# Side-chain substitutions in a nanobody against a Hortaea werneckii CHRD domain

The binder, a 113-residue nanobody, covers a surface built mainly from β-strands on a CHRD domain-containing protein of Hortaea werneckii. All structures and outcomes here are computed, and none rests on a binding measurement.

Target sequence: MQGAKGFYEYGINSKEDYICWNIVLENFRGDYQSPADTATHIHEAPKGKSGPPRLAFPNPVPVGDGKKRISIGCMMGPFETGVISNGQDTAAGFKVKQIEDNPSAFFTDVHSSLAVPGAVRGQLS

Starting nanobody: EVQLVESGGGVVQPGGSLRLSCVASRIMAVMEFRAWYRQTPGNQRDWLATITQSGQYAYADSVKGRFTVSRDNAKNTVYLQMNSLRPEDTALYYCRDVWVAYWGQGTLVTVSS

The predicted pose of the binder on its target:
Amino acid sequence: MQGAKGFYEYGINSKEDYICWNIVLENFRGDYQSPADTATHIHEAPKGKSGPPRLAFPNPVPVGDGKKRISIGCMMGPFETGVISNGQDTAAGFKVKQIEDNPSAFFTDVHSSLAVPGAVRGQLS
Amino acid sequence: EVQLVESGGGVVQPGGSLRLSCVASRIMAVMEFRAWYRQTPGNQRDWLATITQSGQYAYADSVKGRFTVSRDNAKNTVYLQMNSLRPEDTALYYCRDVWVAYWGQGTLVTVSS
């Protein structure tokens, strides 16, 4: 999405399958749009590729004058995304330890009606 | 090992206020994602609020506008200011940070007429 920016910060405690997130969007436009439970995800894919969503976060909401949107929270597995592939949720069997072990295999994105393949995207490493 | 200690719970009437504290047991703790939860018997712990090391925060819809999370870095403490308390806020309140693998004992808040 032209002019939109994202900042992503995560904390992971794999002993309890626990993740906290801080997702900040600037200049995001359009409606959130995704077949998943939310439009804000971590996907498993190499840089530049597509792949299944493994985590679905609450969509960022406007703060202040509405030019920033923020999603902050914590959650503990098991997780679900609401997307079904081969009869199972794409989060089935996923553990946040997988991100801890290989962060470059994952990216964050936020889907918009104006840029459905991912309006804002950032690889975790 | 760092443990977080919750305090400040008590008995208040509906409409009252309480401030909960979450203090690290050792001063060398590094805050990253400090979060408040609450739990009633027989139910899962419900997330209420998170505050980051940089001071950004968010709330669950059920408490937005009534609860305020804040921090005092000099004291290594995070607070939960609870206003306009309701009987449904009665619960055991827990604090944790992403570094902490355990739940503490919590601090009990009772809101009753």

Numbering is sequential along each chain and follows no antibody scheme. The covered surface takes in the target's Glu9 to Asn13, Tyr18 to Asn22 and Ile72 to Cys74, along with the helical Glu16. All three nanobody CDR loops reach it, as do the framework residues Tyr37 and Trp47. Each round makes substitutions in the current lead, initially the starting design, and is compared with that lead.

## The strand face around Cys20 and Asn22

Round 1 tests Y57N+V98Y. In CDR2, Tyr57 only grazes the target's Ile72. In CDR3, Val98 rests against the target's Gly11, Ile12, Tyr18 and Cys20 and makes a backbone hydrogen bond to Asn13. Predicted affinity declines sharply, and no reliable binding pose emerges. Tyrosine may fit the valine's niche poorly, although the two substitutions cannot be separated.

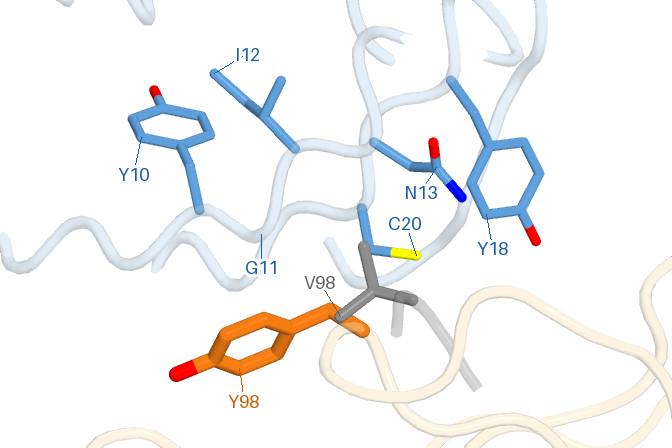
V98Y near the target's Gly11, Tyr18 and Cys20, with the old side chain gray, the new one orange and target residues blue. These views use one predicted model apiece and draw its polar contacts as dashes; a bond that most other predictions lack is treated as absent in the text.

Round 2 makes T52G+Y102L. Thr52 of CDR2 lies against the target's Asn22 and Ile72, while Tyr102 of CDR3 brushes Glu16. The computed binding verdict is much worse, with no dependable pose. Glycine removes a contacting side chain and may also loosen the loop.

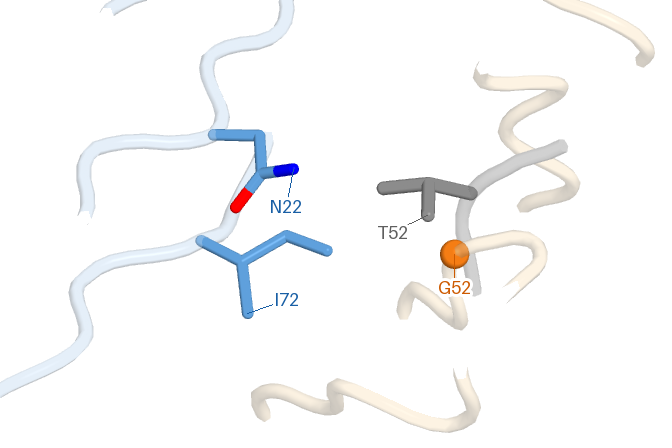
T52G beside the target's Asn22 and Ile72.

Round 3 introduces F33H+A101R. Phe33 of CDR1 spans the target's Glu9, Tyr10, Gly11, Cys20, Trp21 and Asn22; Ala101 of CDR3 skims Asn13 and Glu16. Against this target, the pair is predicted to be strongly unfavorable. The complex becomes uncertain, possibly because the smaller, more polar histidine ring covers the strands less well.

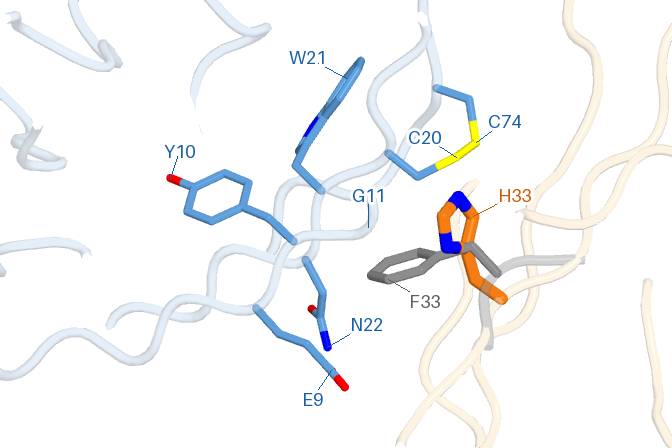
F33H, overlaid on the lead's pose, with the target's Glu9 to Gly11 and Cys20 to Asn22.

Round 4 combines F33I+V98L, replacing both binder residues that meet the target's Gly11 and Cys20. Looking at this pair, the modelled verdict is heavily unfavorable, and the nanobody cannot be placed reliably. Both replacements are hydrophobic, which suggests that shape also matters in at least one position.

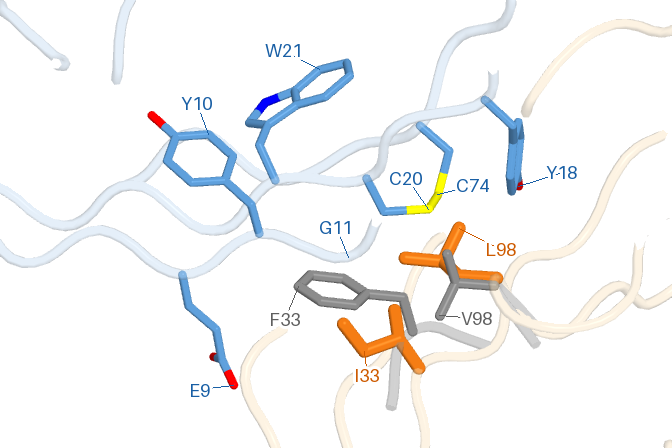
F33I+V98L, overlaid on the lead's pose, near the target's Gly11, Tyr18 and Cys20.

## The Ile72 flank and the adjoining strands

Round 5 tests A58L+V100L. Ala58 of CDR2 sits against the target's Ile72, and Val100 of CDR3 just reaches Asn13. Expected affinity falls far below the current lead's, and the pose is unresolved. Leucine may need more room than the space beside Ile72 allows.

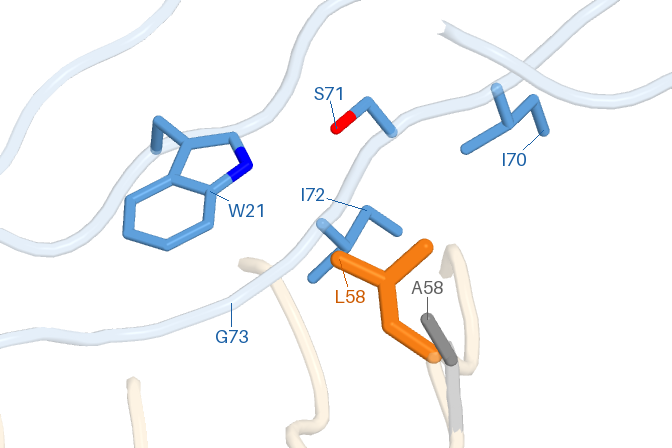
A58L, overlaid on the lead's pose, beside the target's Ile70 to Gly73.

Round 6 makes F33P+V100F+Y102K, changing the ring over the target's strands and the light contacts with its Asn13 and Glu16. Predicted binding worsens greatly, leaving no trustworthy complex. Proline gives up the aromatic surface and constrains the CDR1 backbone, either of which could contribute.

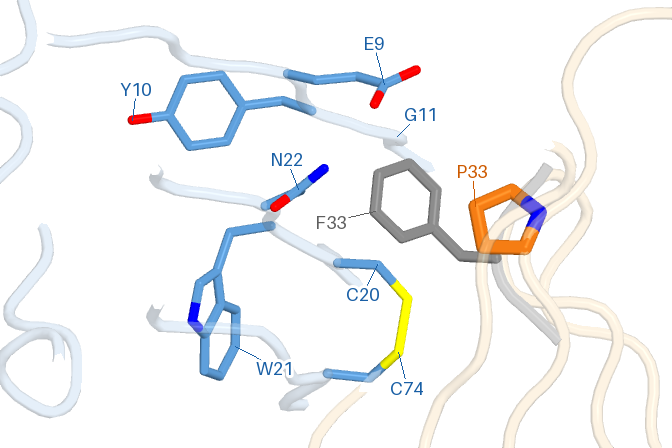
F33P, overlaid on the lead's pose, facing the target's Gly11, Cys20 and Trp21.

Round 7 introduces F33K+T50Y+T52F. Thr50 of CDR2 meets the target's Ile72 and Cys74, Thr52 its Asn22 and Ile72, and Phe33 the strands alongside. The combination is computed to be highly unfavorable, with no settled pose. A charge on the largely uncharged face, or crowding from two new rings, may be responsible.

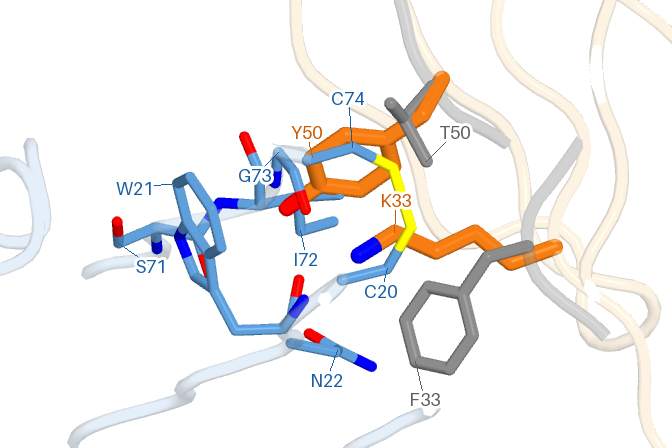
F33K+T50Y, overlaid on the lead's pose, near the target's Cys20, Ile72 and Cys74.

Round 8 pairs Q56I+V98D. Gln56 of CDR2 hydrogen-bonds to the target's Asn22, and Val98 occupies the niche by Tyr18. Here the predicted verdict is strongly unfavorable, and the binding mode is uncertain. Isoleucine cannot make the side-chain hydrogen bond, and aspartate would probably be costly to bury among nonpolar groups.

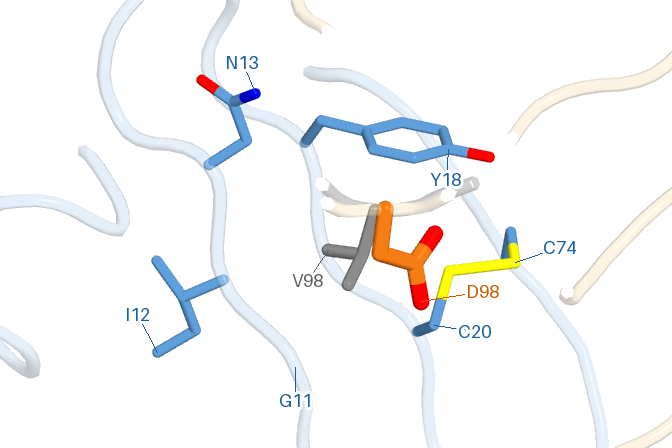
Q56I+V98D at binder position 98, overlaid on the lead's pose, with the target's Ile12, Tyr18 and Cys20.

## The Tyr18 and Glu16 side

Round 9 tests F33S+V98R+A101G. Phe33 and Val98 share the target's Gly11 and Cys20, while Ala101 lies loosely by its Asn13 and Glu16. Modelled affinity drops steeply, and no credible pose remains. Serine likely leaves the strands uncovered, while arginine brings length and charge into the valine's niche.

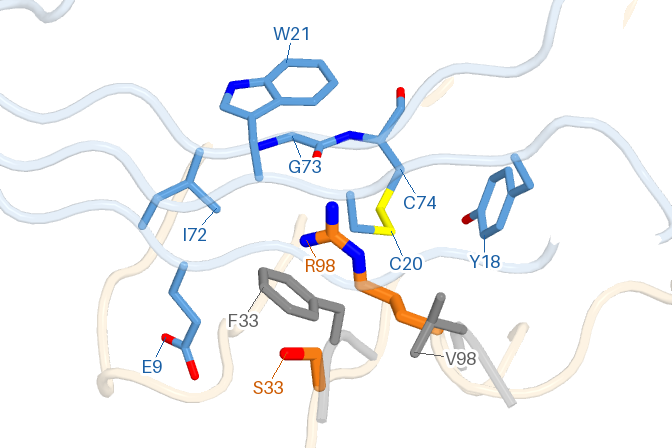
F33S+V98R, overlaid on the lead's pose, near the target's Tyr18, Cys20 and Trp21.

Round 10 makes F33R+A58S+R96H. Besides the Phe33 contacts and that of Ala58 with the target's Ile72, this alters Arg96 of CDR3, which forms a salt bridge with the target's Glu16 and leans on Tyr18. The binding verdict is predicted to be far worse, without a reliable complex. Histidine, shorter and mostly neutral, is unlikely to keep the salt bridge, and the phenyl ring is lost as well.

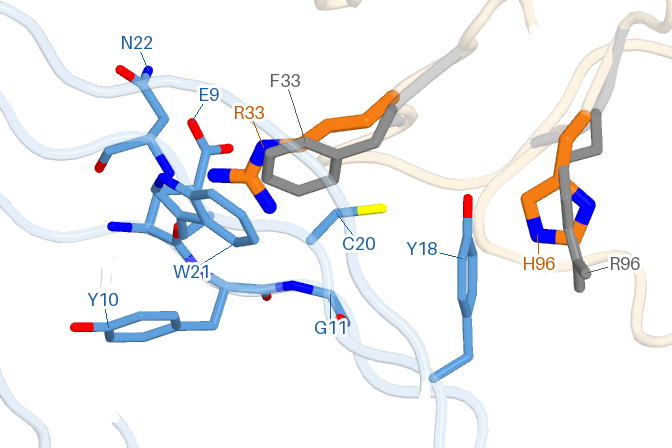
F33R+R96H, overlaid on the lead's pose, with the target's Gly11, Tyr18 and Cys20.

## The edge around Glu9 and Asn22

Round 11 introduces T52W+V100T. Thr52 touches the target's Asn22 and Ile72, and Val100 is marginally in contact with Asn13. The pair is expected to be very unfavorable for this target, and the pose is ill defined. Tryptophan may be too bulky here, though the second substitution could contribute.

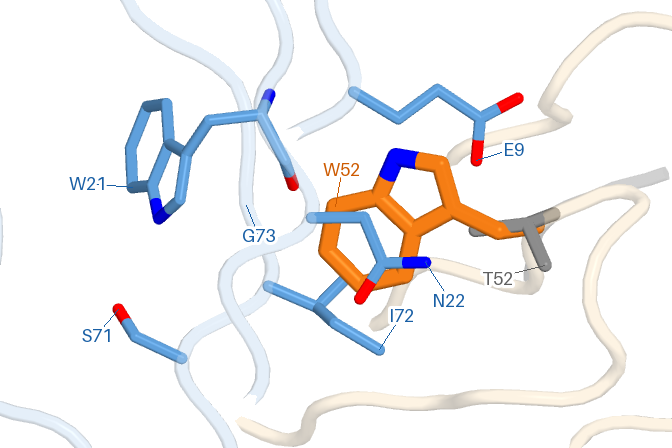
T52W, overlaid on the lead's pose, among the target's Glu9, Asn22 and Ile72.

Round 12 tests T52H+W99Q, again replacing the threonine by the target's Asn22 and Ile72, together with a CDR3 tryptophan that grazes Asn13. Looking at these substitutions, the predicted verdict is favorable, and the variant becomes the current lead.

His52 hydrogen-bonds to the target's Glu9 and Asn22 and still lies against Asn22, while Gln99 remains peripheral. Elsewhere, the binder's Ala35 gains contact with Cys74 and its Phe33 loses contact with Glu9. A compact polar ring plausibly suits this polar edge better than glycine, phenylalanine or tryptophan, but T52H is not tested alone.

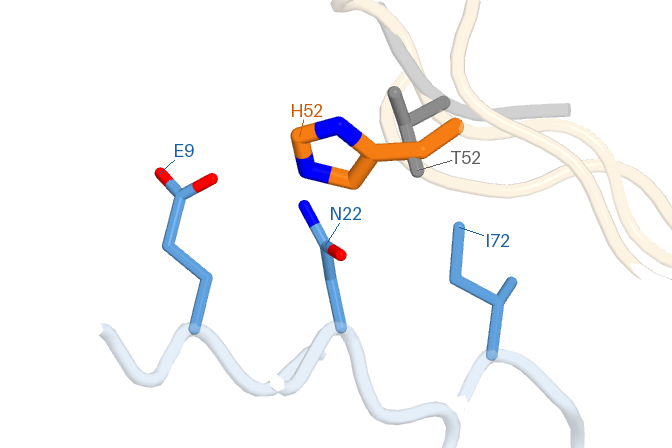
T52H with the target's Glu9, Asn22 and Ile72.

Round 13 makes F33A+V100K in the new lead. Phe33 now covers the target's Tyr10, Gly11 and Cys20 to Asn22, and Val100 still skims Asn13. Computed affinity shows a large decline, with no dependable pose. Alanine probably leaves a gap where the ring lay.

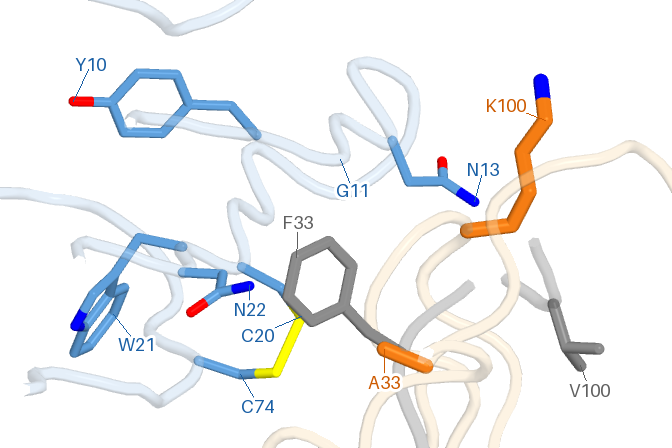
F33A+V100K, overlaid on the lead's pose, with the target's Gly11, Asn13 and Cys20.

Round 14 introduces E32Y+Y57H. Glu32 of CDR1 makes only slight contact with the target's Gly11, as Tyr57 does with Ile72. The predicted binding verdict improves, and both substitutions are carried forward.

Tyr32 lies along the target's Glu9, Tyr10 and Gly11, hydrogen-bonding to Glu9 and the Tyr10 backbone. His57 still only brushes Ile72. The binder's His52 settles against Glu9 but loses its hydrogen bond to Asn22, and Phe33 leaves Tyr10. The new contacts point to position 32, where a hydrogen-bond donor replaces a negative charge near Glu9, although Y57H may share the credit.

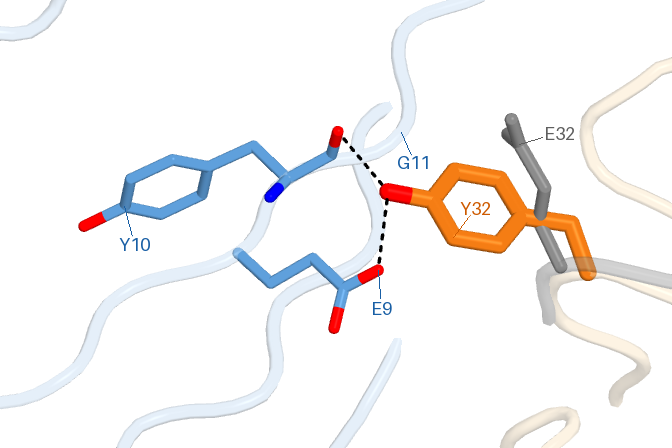
E32Y along the target's Glu9, Tyr10 and Gly11.

## The acidic ends and the face between them

Round 15 tests Y32R+R96K+A101G. Tyr32 holds the contacts just described with the target's Glu9 to Gly11. In this lead, Arg96 touches the target's Glu16 and Tyr18 without a salt bridge, and Ala101 rests on its Lys15. The set is modelled as favorable for this target and becomes the current lead.

Arg32 forms a salt bridge with Glu9 and keeps the hydrogen bond to the Tyr10 backbone. Lys96 restores the salt bridge with Glu16 while lying against Tyr18, and Gly101 only skims Asn13 and Glu16. The binder's Gln56 gains contact with Ile70, and its Ala35 loses Cys74. Pairing both target glutamates with positive charges is a likely explanation, though no substitution is isolated.

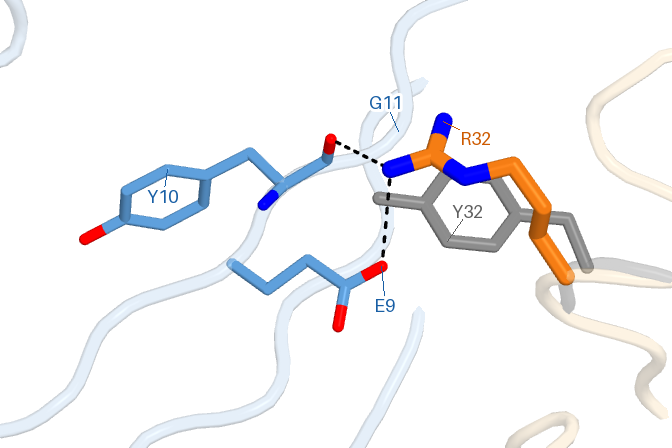
Y32R beside the target's Glu9, Tyr10 and Gly11.

Round 16 makes R32M+F33H. Arg32 binds the target's Glu9 and Tyr10 backbone, while Phe33 covers Glu9, Gly11 and Cys20 to Asn22. For this pair, the computed verdict is strongly unfavorable, and the pose becomes uncertain. Methionine cannot form the salt bridge, and histidine at 33 again accompanies a large predicted loss, as in round 3.

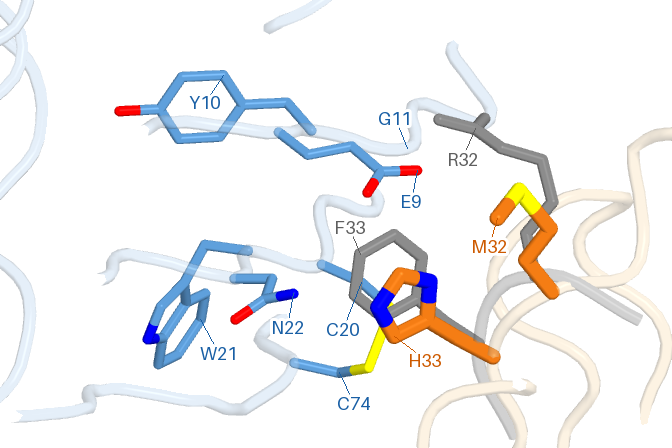
R32M+F33H, overlaid on the lead's pose, with the target's Glu9 to Gly11 and Cys20 to Asn22.

Round 17 introduces A58D+K96Y+G101R. Ala58 meets the target's Ile72, Lys96 pairs with its Glu16 and touches Tyr18, and Gly101 lies lightly by Asn13 and Glu16. Predicted affinity declines greatly, and no reliable complex forms. Losing the salt bridge and putting a carboxylate beside Ile72 are both plausible causes.

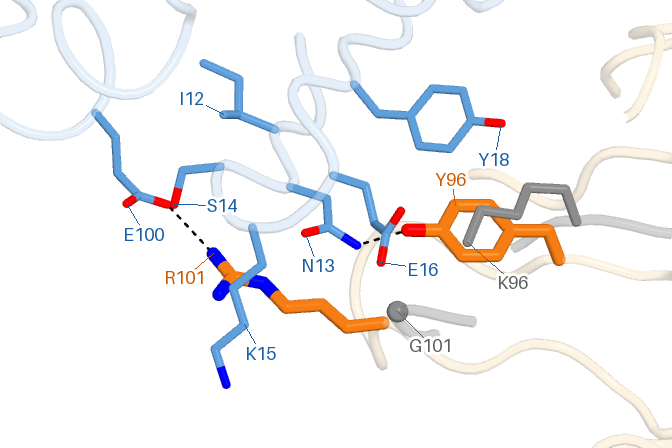
K96Y+G101R near the target's Lys15, Glu16 and Tyr18.

Round 18 tests F33Y+G101Y, adding a hydroxyl to the ring over the target's Glu9, Gly11 and Cys20 to Asn22, and a side chain near its Asn13 and Glu16. The modelled binding verdict is much worse, so neither substitution is kept.

A pose is still obtained. Tyr33 hydrogen-bonds to the target backbone at Glu9 and Asn22 and lies against Gly11, Cys20 to Asn22 and Ile72. Tyr101 meets the target's Lys15, and Gln56 hydrogen-bonds to Asn22. These contacts do not explain the decline, and they show that added hydrogen bonds need not improve a prediction.

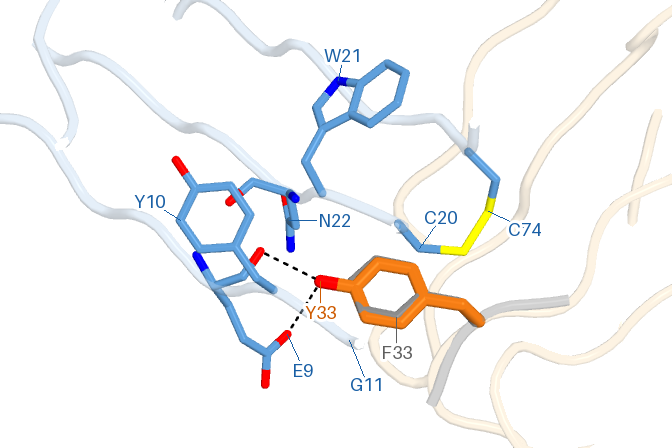
F33Y with the target's Glu9, Gly11 and Cys20 to Asn22.

## The whole interface

The best design is the lead from round 15, which carries E32R+T52H+Y57H+R96K+W99Q+A101G relative to the start. Its predicted binding is far better than the starting design's, and its interface is modelled with confidence.

Final nanobody: EVQLVESGGGVVQPGGSLRLSCVASRIMAVMRFRAWYRQTPGNQRDWLATIHQSGQHAYADSVKGRFTVSRDNAKNTVYLQMNSLRPEDTALYYCKDVQVGYWGQGTLVTVSS

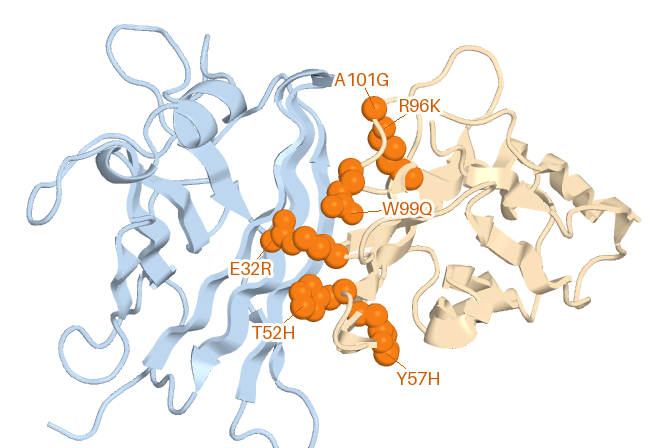
The final complex, with the target pale blue, the binder pale orange and side chains that differ from the start as orange spheres.

## What the target wants from a binder

The predictions favor a closely fitted hydrophobic center. The binder's Phe33 covers the target's Gly11 and Cys20 to Asn22, while Val98 fits among Gly11, Ile12, Tyr18 and Cys20 and makes a backbone hydrogen bond to Asn13. Every variant that replaces either is predicted to bind much worse, even with tyrosine at 33 or leucine at 98, though each also carries other substitutions.

Around this center, the predictions favor partners for the target's two glutamates. Arginine at binder position 32 and histidine at 52 engage Glu9, and lysine at 96 pairs with Glu16. On the flank, the binder's Thr50, Gln56 and small Ala58 lie against Ile72, with Thr50 also hydrogen-bonding to the Cys74 backbone. Framework Tyr37 and Trp47 meet the target's Tyr18 and Gly73, respectively, and remain untested.

The predictions argue against charge or altered shape at binder positions 33 and 98, glycine or large hydrophobic rings at 52, larger or polar side chains at 58, and loss of the positive charge at 96. Because substitutions always come in groups, each of these preferences is an inference.